The starting design was an antibody Fv, a heavy-chain and a light-chain variable domain, set against 4-carboxymuconolactone decarboxylase from Pseudomonadota.

Target sequence: MQDEQYQQGLSTRREVMGDAFVDRALAGTTPFTQPIQDHISRNAWGDVWQREGLDRKTRSLVTVAMLTALGKQHELKGHLRGALNNGATVQELQEVLLHAAVYCGIPASVDAFRTAAEVIDGA

Starting design: VH: QVQLQESGPGLVKPSETLSLTCTVSGGPVINESDLLTWIRQSPGKGLEWIGHIDDDGFVFYNPSLKSRLTISIDTSKTQFSLKLSSVTAADTAIYYCVRIEKKKKEKIWGQGTMVTVSS VL: DIQMTQSPSSLSASVGDRVTITCQASQDVYNLVNWYQQKPGKAPKLLIYDATSLQTGVPSRFSGSGSGTDFTFTISSLQPEDIATYFCQHHLPPTSAFGGGTKVEIK

In silico complex, binder last:
């Protein structure tokens, strides 16, 4: 499906997550996984991420917190990078992960800190 | 063995665009977690980080250069490039391309290319 | 924008002397500071990464310390082959910056 909502969503997804990230996600798509990729681009990026009630930096910080709580480290790594691209600072990410420790559990936060440390390594 | 080589004109006129290419040999242009980086060094001055592109395709620029700067990657040619518009004498420097391999804690430098901005 | 203030800009010391170079970051950069050695006509060589970690193959007379904003690089016993310019660099994403360099010479 390649309607305008999908195309706007894909454009926003690329701006937030990076072209190479999106290219890998699309290239890895099979007939079985195609519906979830369409749903992501259309309904997350083409709908919720288009709303002006939160700016993109704030949306990224919220997403990092939720993925920390869910323990989704693969998705978290991508959104940590996207947060930095959207203007989040390393200090802001540190604060979000500390906040998550209090409300979502220390083990989830420690795991997310490990992932964030890999992302933050600028070598 | 991965190697990097800068190429481009050594002389650029003021107000024109400086354009450099870094060719990567011995492997793909970028692997997971790598950074492809441009660094310059003015004669008699220190090192200046210009910017880099990561394996997700995000480009980050030195804020002082950002308005004039484009870094891009061409995976099919195993190259990445630098374009700096509206150059002045202050942009005269040795330009290095650098591949940062985070997982190996290694940095692979090109040999450097001198670019002079002069009439 | 995070600046790295490196001092001194140059120094002269005798073989066997302890040499100390400092860098101050304008903001907290955690331990995300590297130290490089550059000899004339050559690209910089990484000596210390993440403030204190010695790069593979680098002699143990080189060391680093510090965190936050204040960082120190030390050569415990200066050798003739250590004549070079030394640079610090922060690498706190999304940017990076180098210090102004320290030229080390033998008396």
């Amino acid at each position: 499906m390649q309607d305008e909502q999908y195309q706007q969503g894909l454009s926003t997804r690329r701006e937030v997550m990076g072209d190479a990230f999106v290219d890998r996600a699309l290239a890895g798509t099979t007939p079985f996984t195609q519906p979830i990729q369409d749903h992501i681009s259309r309904n997350a990026w083409g709908d919720v991420w288009q709303r002006e009630g939160l700016d993109r930096k704030t949306r990224s910080l919220v997403t990092v917190a939720m993925l920390t709580a869910l323990g989704k480290q693969h998705e978290l790594k991508g959104h940590l990078r996207g947060a930095l691209n959207n203007g989040a600072t390393v200090q802001e990410l540190q604060e979000v992960l500390l906040h998550a420790a209090v409300y979502c559990g220390i083990p989830a936060s420690v795991d997310a800190f490990r992932t964030a440390a890999e992302v933050i390594d600028g070598a | 063995q991965v190697q990097l080589q800068e190429s481009g004109p050594g002389l650029v006129k003021p107000s024109e665009t400086l354009s450099l290419t870094c060719t990567v040999s011995g492997g793909p242009v970028i692997n997971e977690s790598d950074l492809l980086t441009w660094i310059r060094q003015s004669p008699g001055k220190g090192l200046e980080w210009i910017g880099h592109i990561d394996d997700d395709g995000f480009v980050f620029y030195n804020p002082s250069l950002k308005s004039r700067l484009t870094i891009s990657i061409d995976t099919s040619k195993t190259q990445f490039s630098l374009k700096l518009s509206s150059v002045t004498a202050a942009d005269t420097a040795i330009y290095y391309c650098v591949r940062i391999e985070k997982k190996k804690k290694e940095k692979i430098w090109g040999q450097g290319t001198m670019v002079t901005v002069s009439s | 924008d995070i600046q790295m203030t490196q001092s001194p800009s140059s120094l002269s010391a005798s073989v066997g002397d302890r040499v100390t170079i400092t860098c101050q970051a304008s903001q907290d950069v955690y331990n995300l500071v590297n130290w490089y050695q550059q000899k004339p006509g050559k690209a910089p060589k990484l000596l210390i990464y993440d403030a204190t970690s010695l790069q593979t193959g680098v002699p143990s007379r080189f060391s680093g310390s510090g965190s936050g904003t204040d960082f120190t690089f030390t050569i415990s016993s200066l050798q003739p082959e250590d004549i070079a310019t030394y640079f610090c660099q922060h690498h706190l994403p999304p940017t990076s910056a180098f210090g102004g360099g320290t030229k080390v010479e033998i008396k």

Every structure and binding outcome here came from computation, not experiment. Residues are numbered sequentially along each chain, without a standard antibody scheme.

Heavy-chain CDR-H2 lay against the target's helices, where D55 and D56 formed salt bridges with target R81 and F58 rested among target V16, M17, G18, R81, G82 and N85. Heavy-chain L35, CDR-H3 and light-chain H91 gathered around the target's tail, D121 to A123. Light-chain Y30 reached target V90 and Q94. Each candidate carried one mutation and was compared with the baseline, the best design up to that point.

The first candidate changed heavy-chain S to T at position 33, and was predicted to bind on par with the baseline. This CDR-H1 serine only grazed target K77 and R81, and threonine grazed K77 alone. An extra methyl group at the fringe of the interface apparently mattered little, and serine stayed.

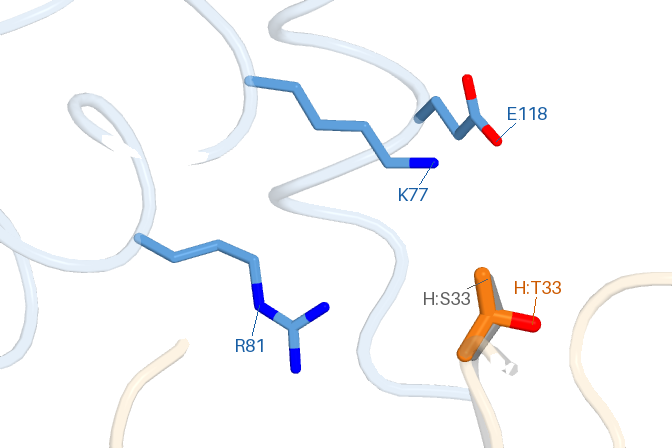
Heavy-chain S to T at position 33, with the old side chain in gray, the new one in orange and target K77, R81 and E118 in blue. These views use one predicted model apiece and draw its polar contacts as dashes; the description keeps to bonds found in a majority of the models.

The sequence containing light-chain H to K at position 91 bound the target more tightly in the model. In CDR-L3, histidine had lain against target G122 and A123 and hydrogen-bonded to their backbone. Lysine stayed against both, made a backbone-to-backbone hydrogen bond with G122 and added a salt bridge to target D121. Heavy-chain L35 and H52 also gained contact with A123. A long, positive side chain plausibly suited this acidic tail, especially with light-chain D50 placing another negative charge nearby. This candidate became the baseline.

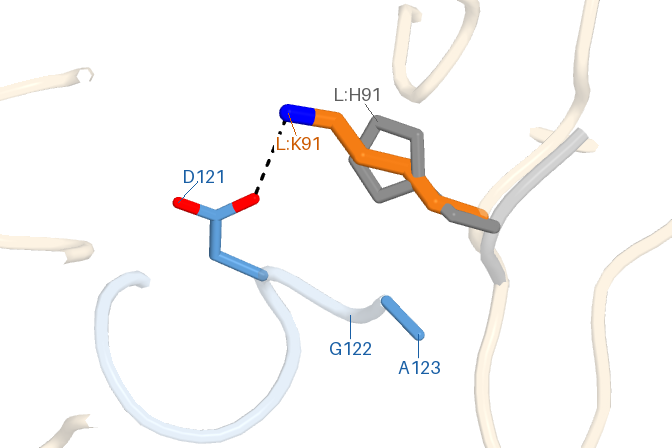
Light-chain H to K at position 91, shown with target D121, G122 and A123.

Swapping light-chain K to F at position 91 gave a binder predicted to be weaker. Phenylalanine still touched target G122 and A123, but the salt bridge to D121 and the backbone bond to G122 disappeared, as did the recent heavy-chain contacts with A123. Taken with histidine, this suggested that the site valued a charged partner for D121 more than a ring to fill the space. Lysine was retained.

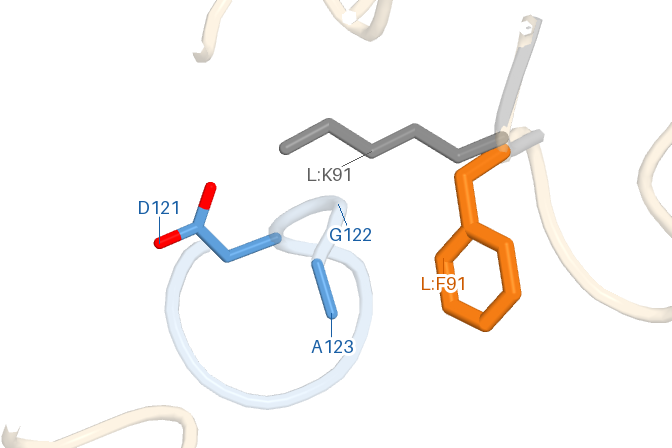
Light-chain K to F at position 91, shown with target D121, G122 and A123.

For heavy-chain F to W at position 58, the predicted binding outlook was negative. Tryptophan kept the phenylalanine's contacts with target V16, M17, G18, R81 and N85, reached E15 as well, and hydrogen-bonded to the M17 backbone. These additions did not explain the decline, although the larger ring may have fitted less comfortably. A longer list of contacts was no guarantee of a better design, and F58 remained.

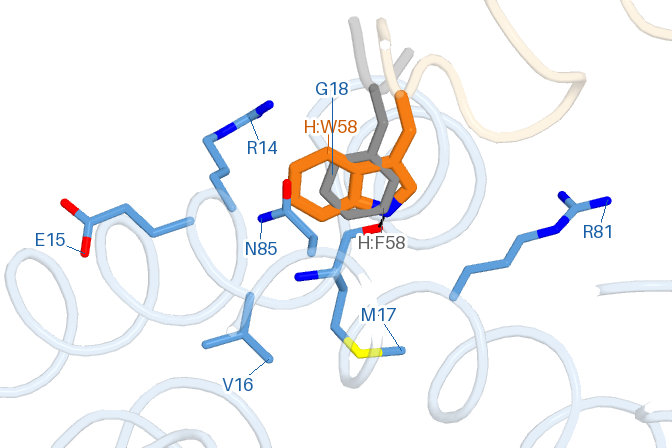
Heavy-chain F to W at position 58, amid target R14 through G18, R81 and N85.

Computed affinity after light-chain L to I at position 32 was reduced. Both side chains leaned on target I120 from CDR-L1, so the direct contact offered no explanation. Elsewhere some polar bonds formed, while heavy-chain K105 lost its salt bridge to target D121 and heavy-chain K107 its hydrogen bond to A123. Isoleucine branches closer to the backbone and may have nudged the arrangement around the tail. The baseline kept leucine.

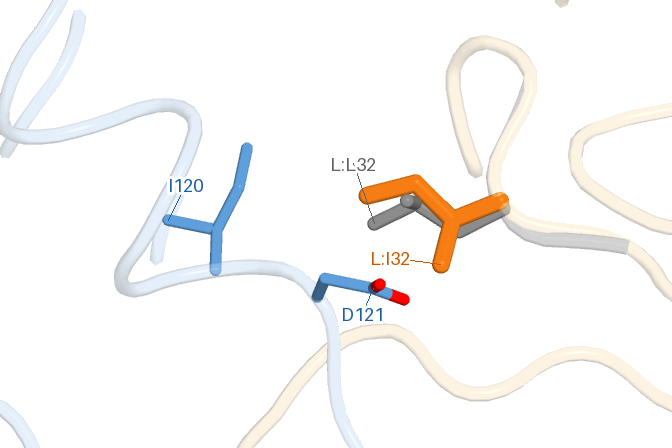
Light-chain L to I at position 32, beside target I120 and D121.

The variant with heavy-chain D to L at position 56 was expected to bind about as well as the baseline. The CDR-H2 aspartate had formed salt bridges with target R24 and R81. Leucine gave these up, yet still pressed against target F21 and R81, while its backbone bonds shifted from A20 and F21 to D19 and A20. Nonpolar contact perhaps made up for the charge pairs, which can be worth little when exposed to water. The mutation was not carried forward.

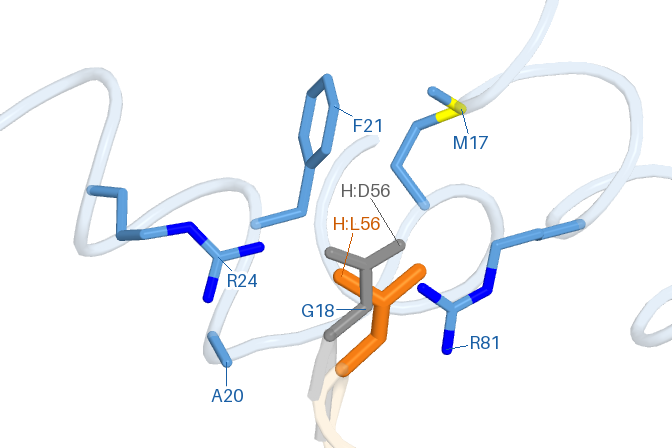
Heavy-chain D to L at position 56, near target A20, F21, R24 and R81.

With light-chain L to P at position 92, the modelled complex held together more loosely. Leucine had rested on target V90, whereas proline met G122 and A123 and made a backbone bond with G122. Distant contacts shifted too: heavy-chain E32 and D55 lost salt bridges to target K77 and R81, which heavy-chain D56 and D54 picked up. Proline's rigid ring may have reshaped CDR-L3 and moved the binder, at the cost of the V90 contact. Leucine stayed.

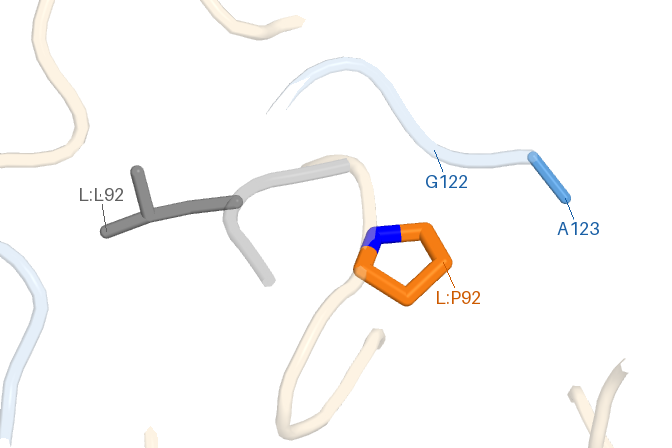
Light-chain L to P at position 92, with the old binder laid onto the new pose and target G122 and A123 drawn.

Changing light-chain L to I at position 92 left a binder predicted to behave much like the baseline. Isoleucine preserved the contact with target V90, and neighboring light-chain P93 traded G122 for V90. Read alongside proline, this suggested that either branched hydrophobic side chain could serve here, provided it reached V90. The baseline was unchanged.

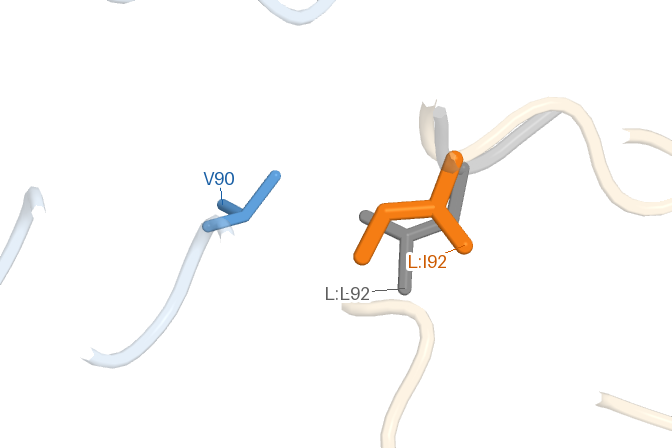
Light-chain L to I at position 92, next to target V90.

The computed outlook for light-chain Y to E at position 30 was strongly negative. The CDR-L1 tyrosine had covered target V90 and Q94 and hydrogen-bonded to Q94. Glutamate merely brushed V90 and Q91. It probably lacked both the reach and the broad surface of the ring, and it brought a charge to a nonpolar valine without finding a salt bridge. Tyrosine was kept.

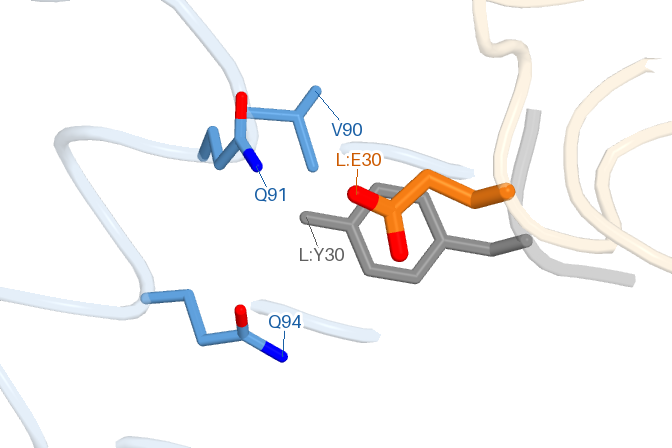
Light-chain Y to E at position 30, shown with target V90, Q91 and Q94.

Predicted affinity after heavy-chain L to P at position 35 was sharply reduced. Leucine had reached from CDR-H1 to target G122 and A123, while proline made no lasting contact with the target. Heavy-chain D54 gained a salt bridge to R81, but heavy-chain E32, D56 and F58 lost contacts with target K77, F21 and V16, respectively. Proline likely removed a support for the tail and distorted the loop as well. L35 remained.

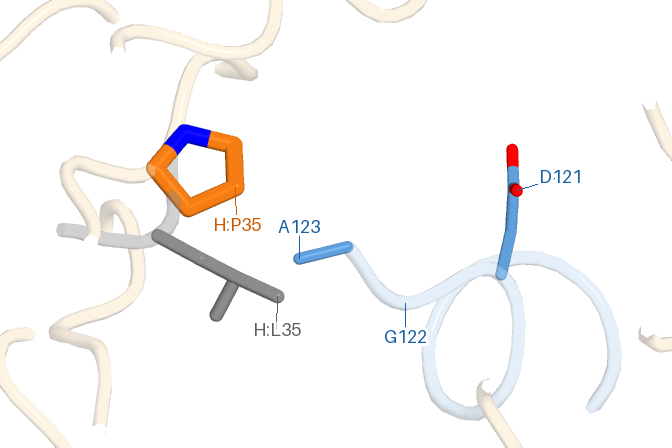
Heavy-chain L to P at position 35, by target D121, G122 and A123.

The candidate with heavy-chain K to R at position 103 was predicted to match the baseline. The CDR-H3 lysine had hardly met target E118. Arginine lay against it and formed a salt bridge, but also came close to the positive target K77. Attraction and repulsion may have cancelled, a reminder to inspect every charge around a new salt bridge. The mutation was left behind.

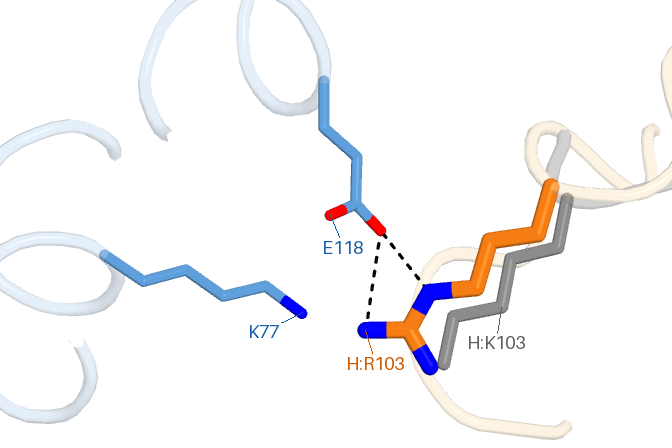
Heavy-chain K to R at position 103, shown with target K77 and E118.

The sequence carrying light-chain Y to L at position 30 bound more loosely in the prediction. Leucine only skimmed target V90 and I120, losing tyrosine's close fit and its hydrogen bond to Q94. The decline was smaller than with glutamate, consistent with a site that tolerated nonpolar character better than negative charge but preferred a long ring with a polar tip. Y30 stayed in place.

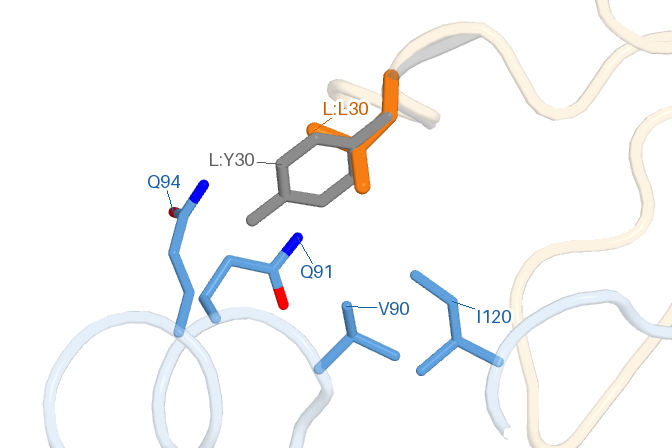
Light-chain Y to L at position 30, near target V90, Q91, Q94 and I120.

Putting in heavy-chain F to E at position 58 produced a weaker binder in the model. Glutamate hydrogen-bonded to the backbone of target G18 and still touched N85, but lost V16, M17 and R81. It formed no salt bridge with that arginine. Since tryptophan had also fallen short, the site seemed to favor a nonpolar ring of about phenylalanine's size, and the baseline retained it.

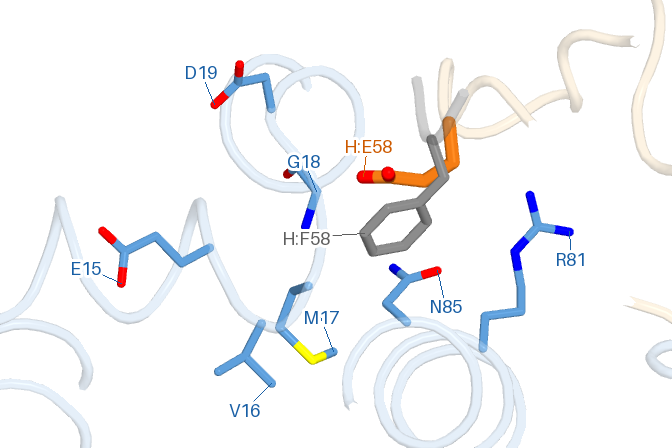
Heavy-chain F to E at position 58, amid target E15 through D19, R81 and N85.

For light-chain P to V at position 93, the modelled binding outlook was positive. This CDR-L3 proline had touched target I120 and G122. Valine nestled against V119 and I120 and made a backbone-to-backbone hydrogen bond with I120. Unlike proline, valine has a backbone NH to donate, which may have helped alongside its hydrophobic fit. The heavy chain adjusted too, with T37 reaching target A123 and D54 pairing with R81, while E32 lost K77 and D56 lost backbone bonds to A20 and F21. The candidate became the baseline, now carrying light-chain K91 and V93.

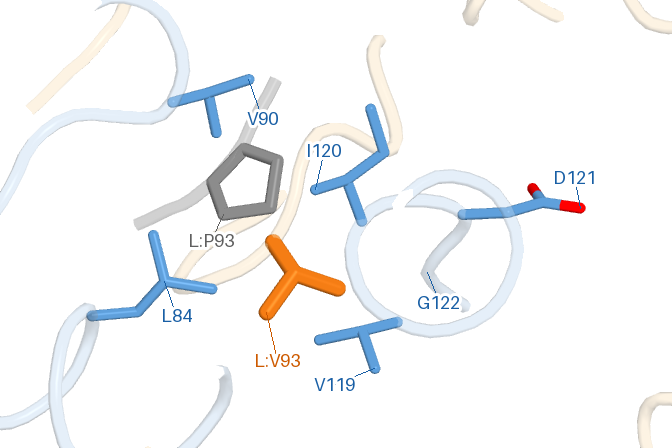
Light-chain P to V at position 93, shown with target L84, V90 and V119 through G122.

Computed affinity after heavy-chain G to R at position 57 was improved. Glycine, lacking a side chain, had made only glancing contact from CDR-H2 with target A20, F21 and R24. Arginine lay along A20 and R24 and formed a backbone-to-backbone hydrogen bond with F21. This placed like charges together, and heavy-chain S33 and D55 lost polar bonds to target E118 and K77. The gain therefore probably came from the long side chain's added surface and the backbone bond rather than from its charge. The mutation was kept.

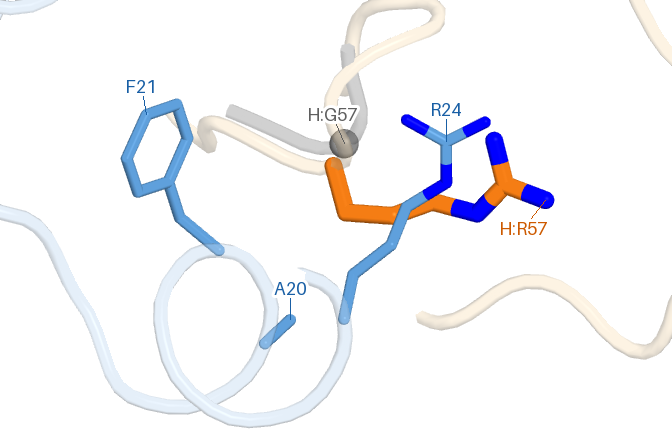
Heavy-chain G to R at position 57, beside target A20, F21 and R24.

The best design overall combined light-chain H to K at position 91, light-chain P to V at position 93 and heavy-chain G to R at position 57. It was predicted to bind far better than the start, with a confidently modelled interface.

Final design: VH: QVQLQESGPGLVKPSETLSLTCTVSGGPVINESDLLTWIRQSPGKGLEWIGHIDDDRFVFYNPSLKSRLTISIDTSKTQFSLKLSSVTAADTAIYYCVRIEKKKKEKIWGQGTMVTVSS VL: DIQMTQSPSSLSASVGDRVTITCQASQDVYNLVNWYQQKPGKAPKLLIYDATSLQTGVPSRFSGSGSGTDFTFTISSLQPEDIATYFCQHKLVPTSAFGGGTKVEIK

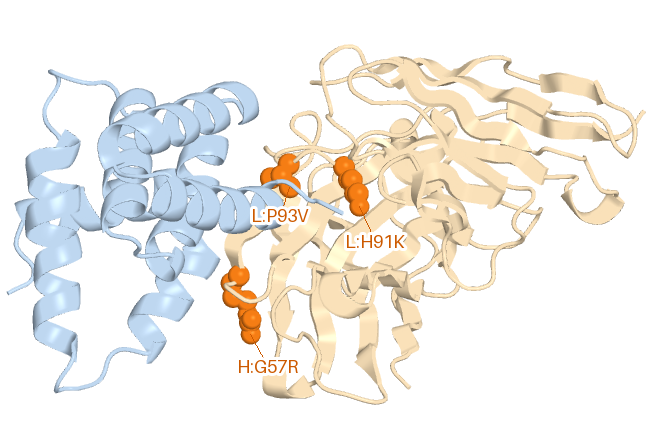
The whole final complex, with the target in pale blue, the binder in pale orange and the side chains that differ from the start as orange spheres.

The predictions favored a binder that held both the target's tail and its neighboring helices. At the tail, they favored a positive lysine at light-chain 91 for target D121, a small hydrophobic residue with a free backbone NH at light-chain 93 for I120, and leucines at light-chain 32 and heavy-chain 35. Around target V90 and Q94, they favored tyrosine at light-chain 30 and leucine or isoleucine at light-chain 92. Along the helices, they favored phenylalanine at heavy-chain 58 against M17, R81 and N85, and a long side chain, here arginine, at heavy-chain 57 against A20 and R24. Heavy-chain 33, 56 and 103 tolerated the alternatives tried without a clear gain. The predictions argued against proline at heavy-chain 35 or light-chain 92, an uncharged ring at light-chain 91, isoleucine at light-chain 32, and trading the rings at light-chain 30 and heavy-chain 58 for acidic or differently sized side chains.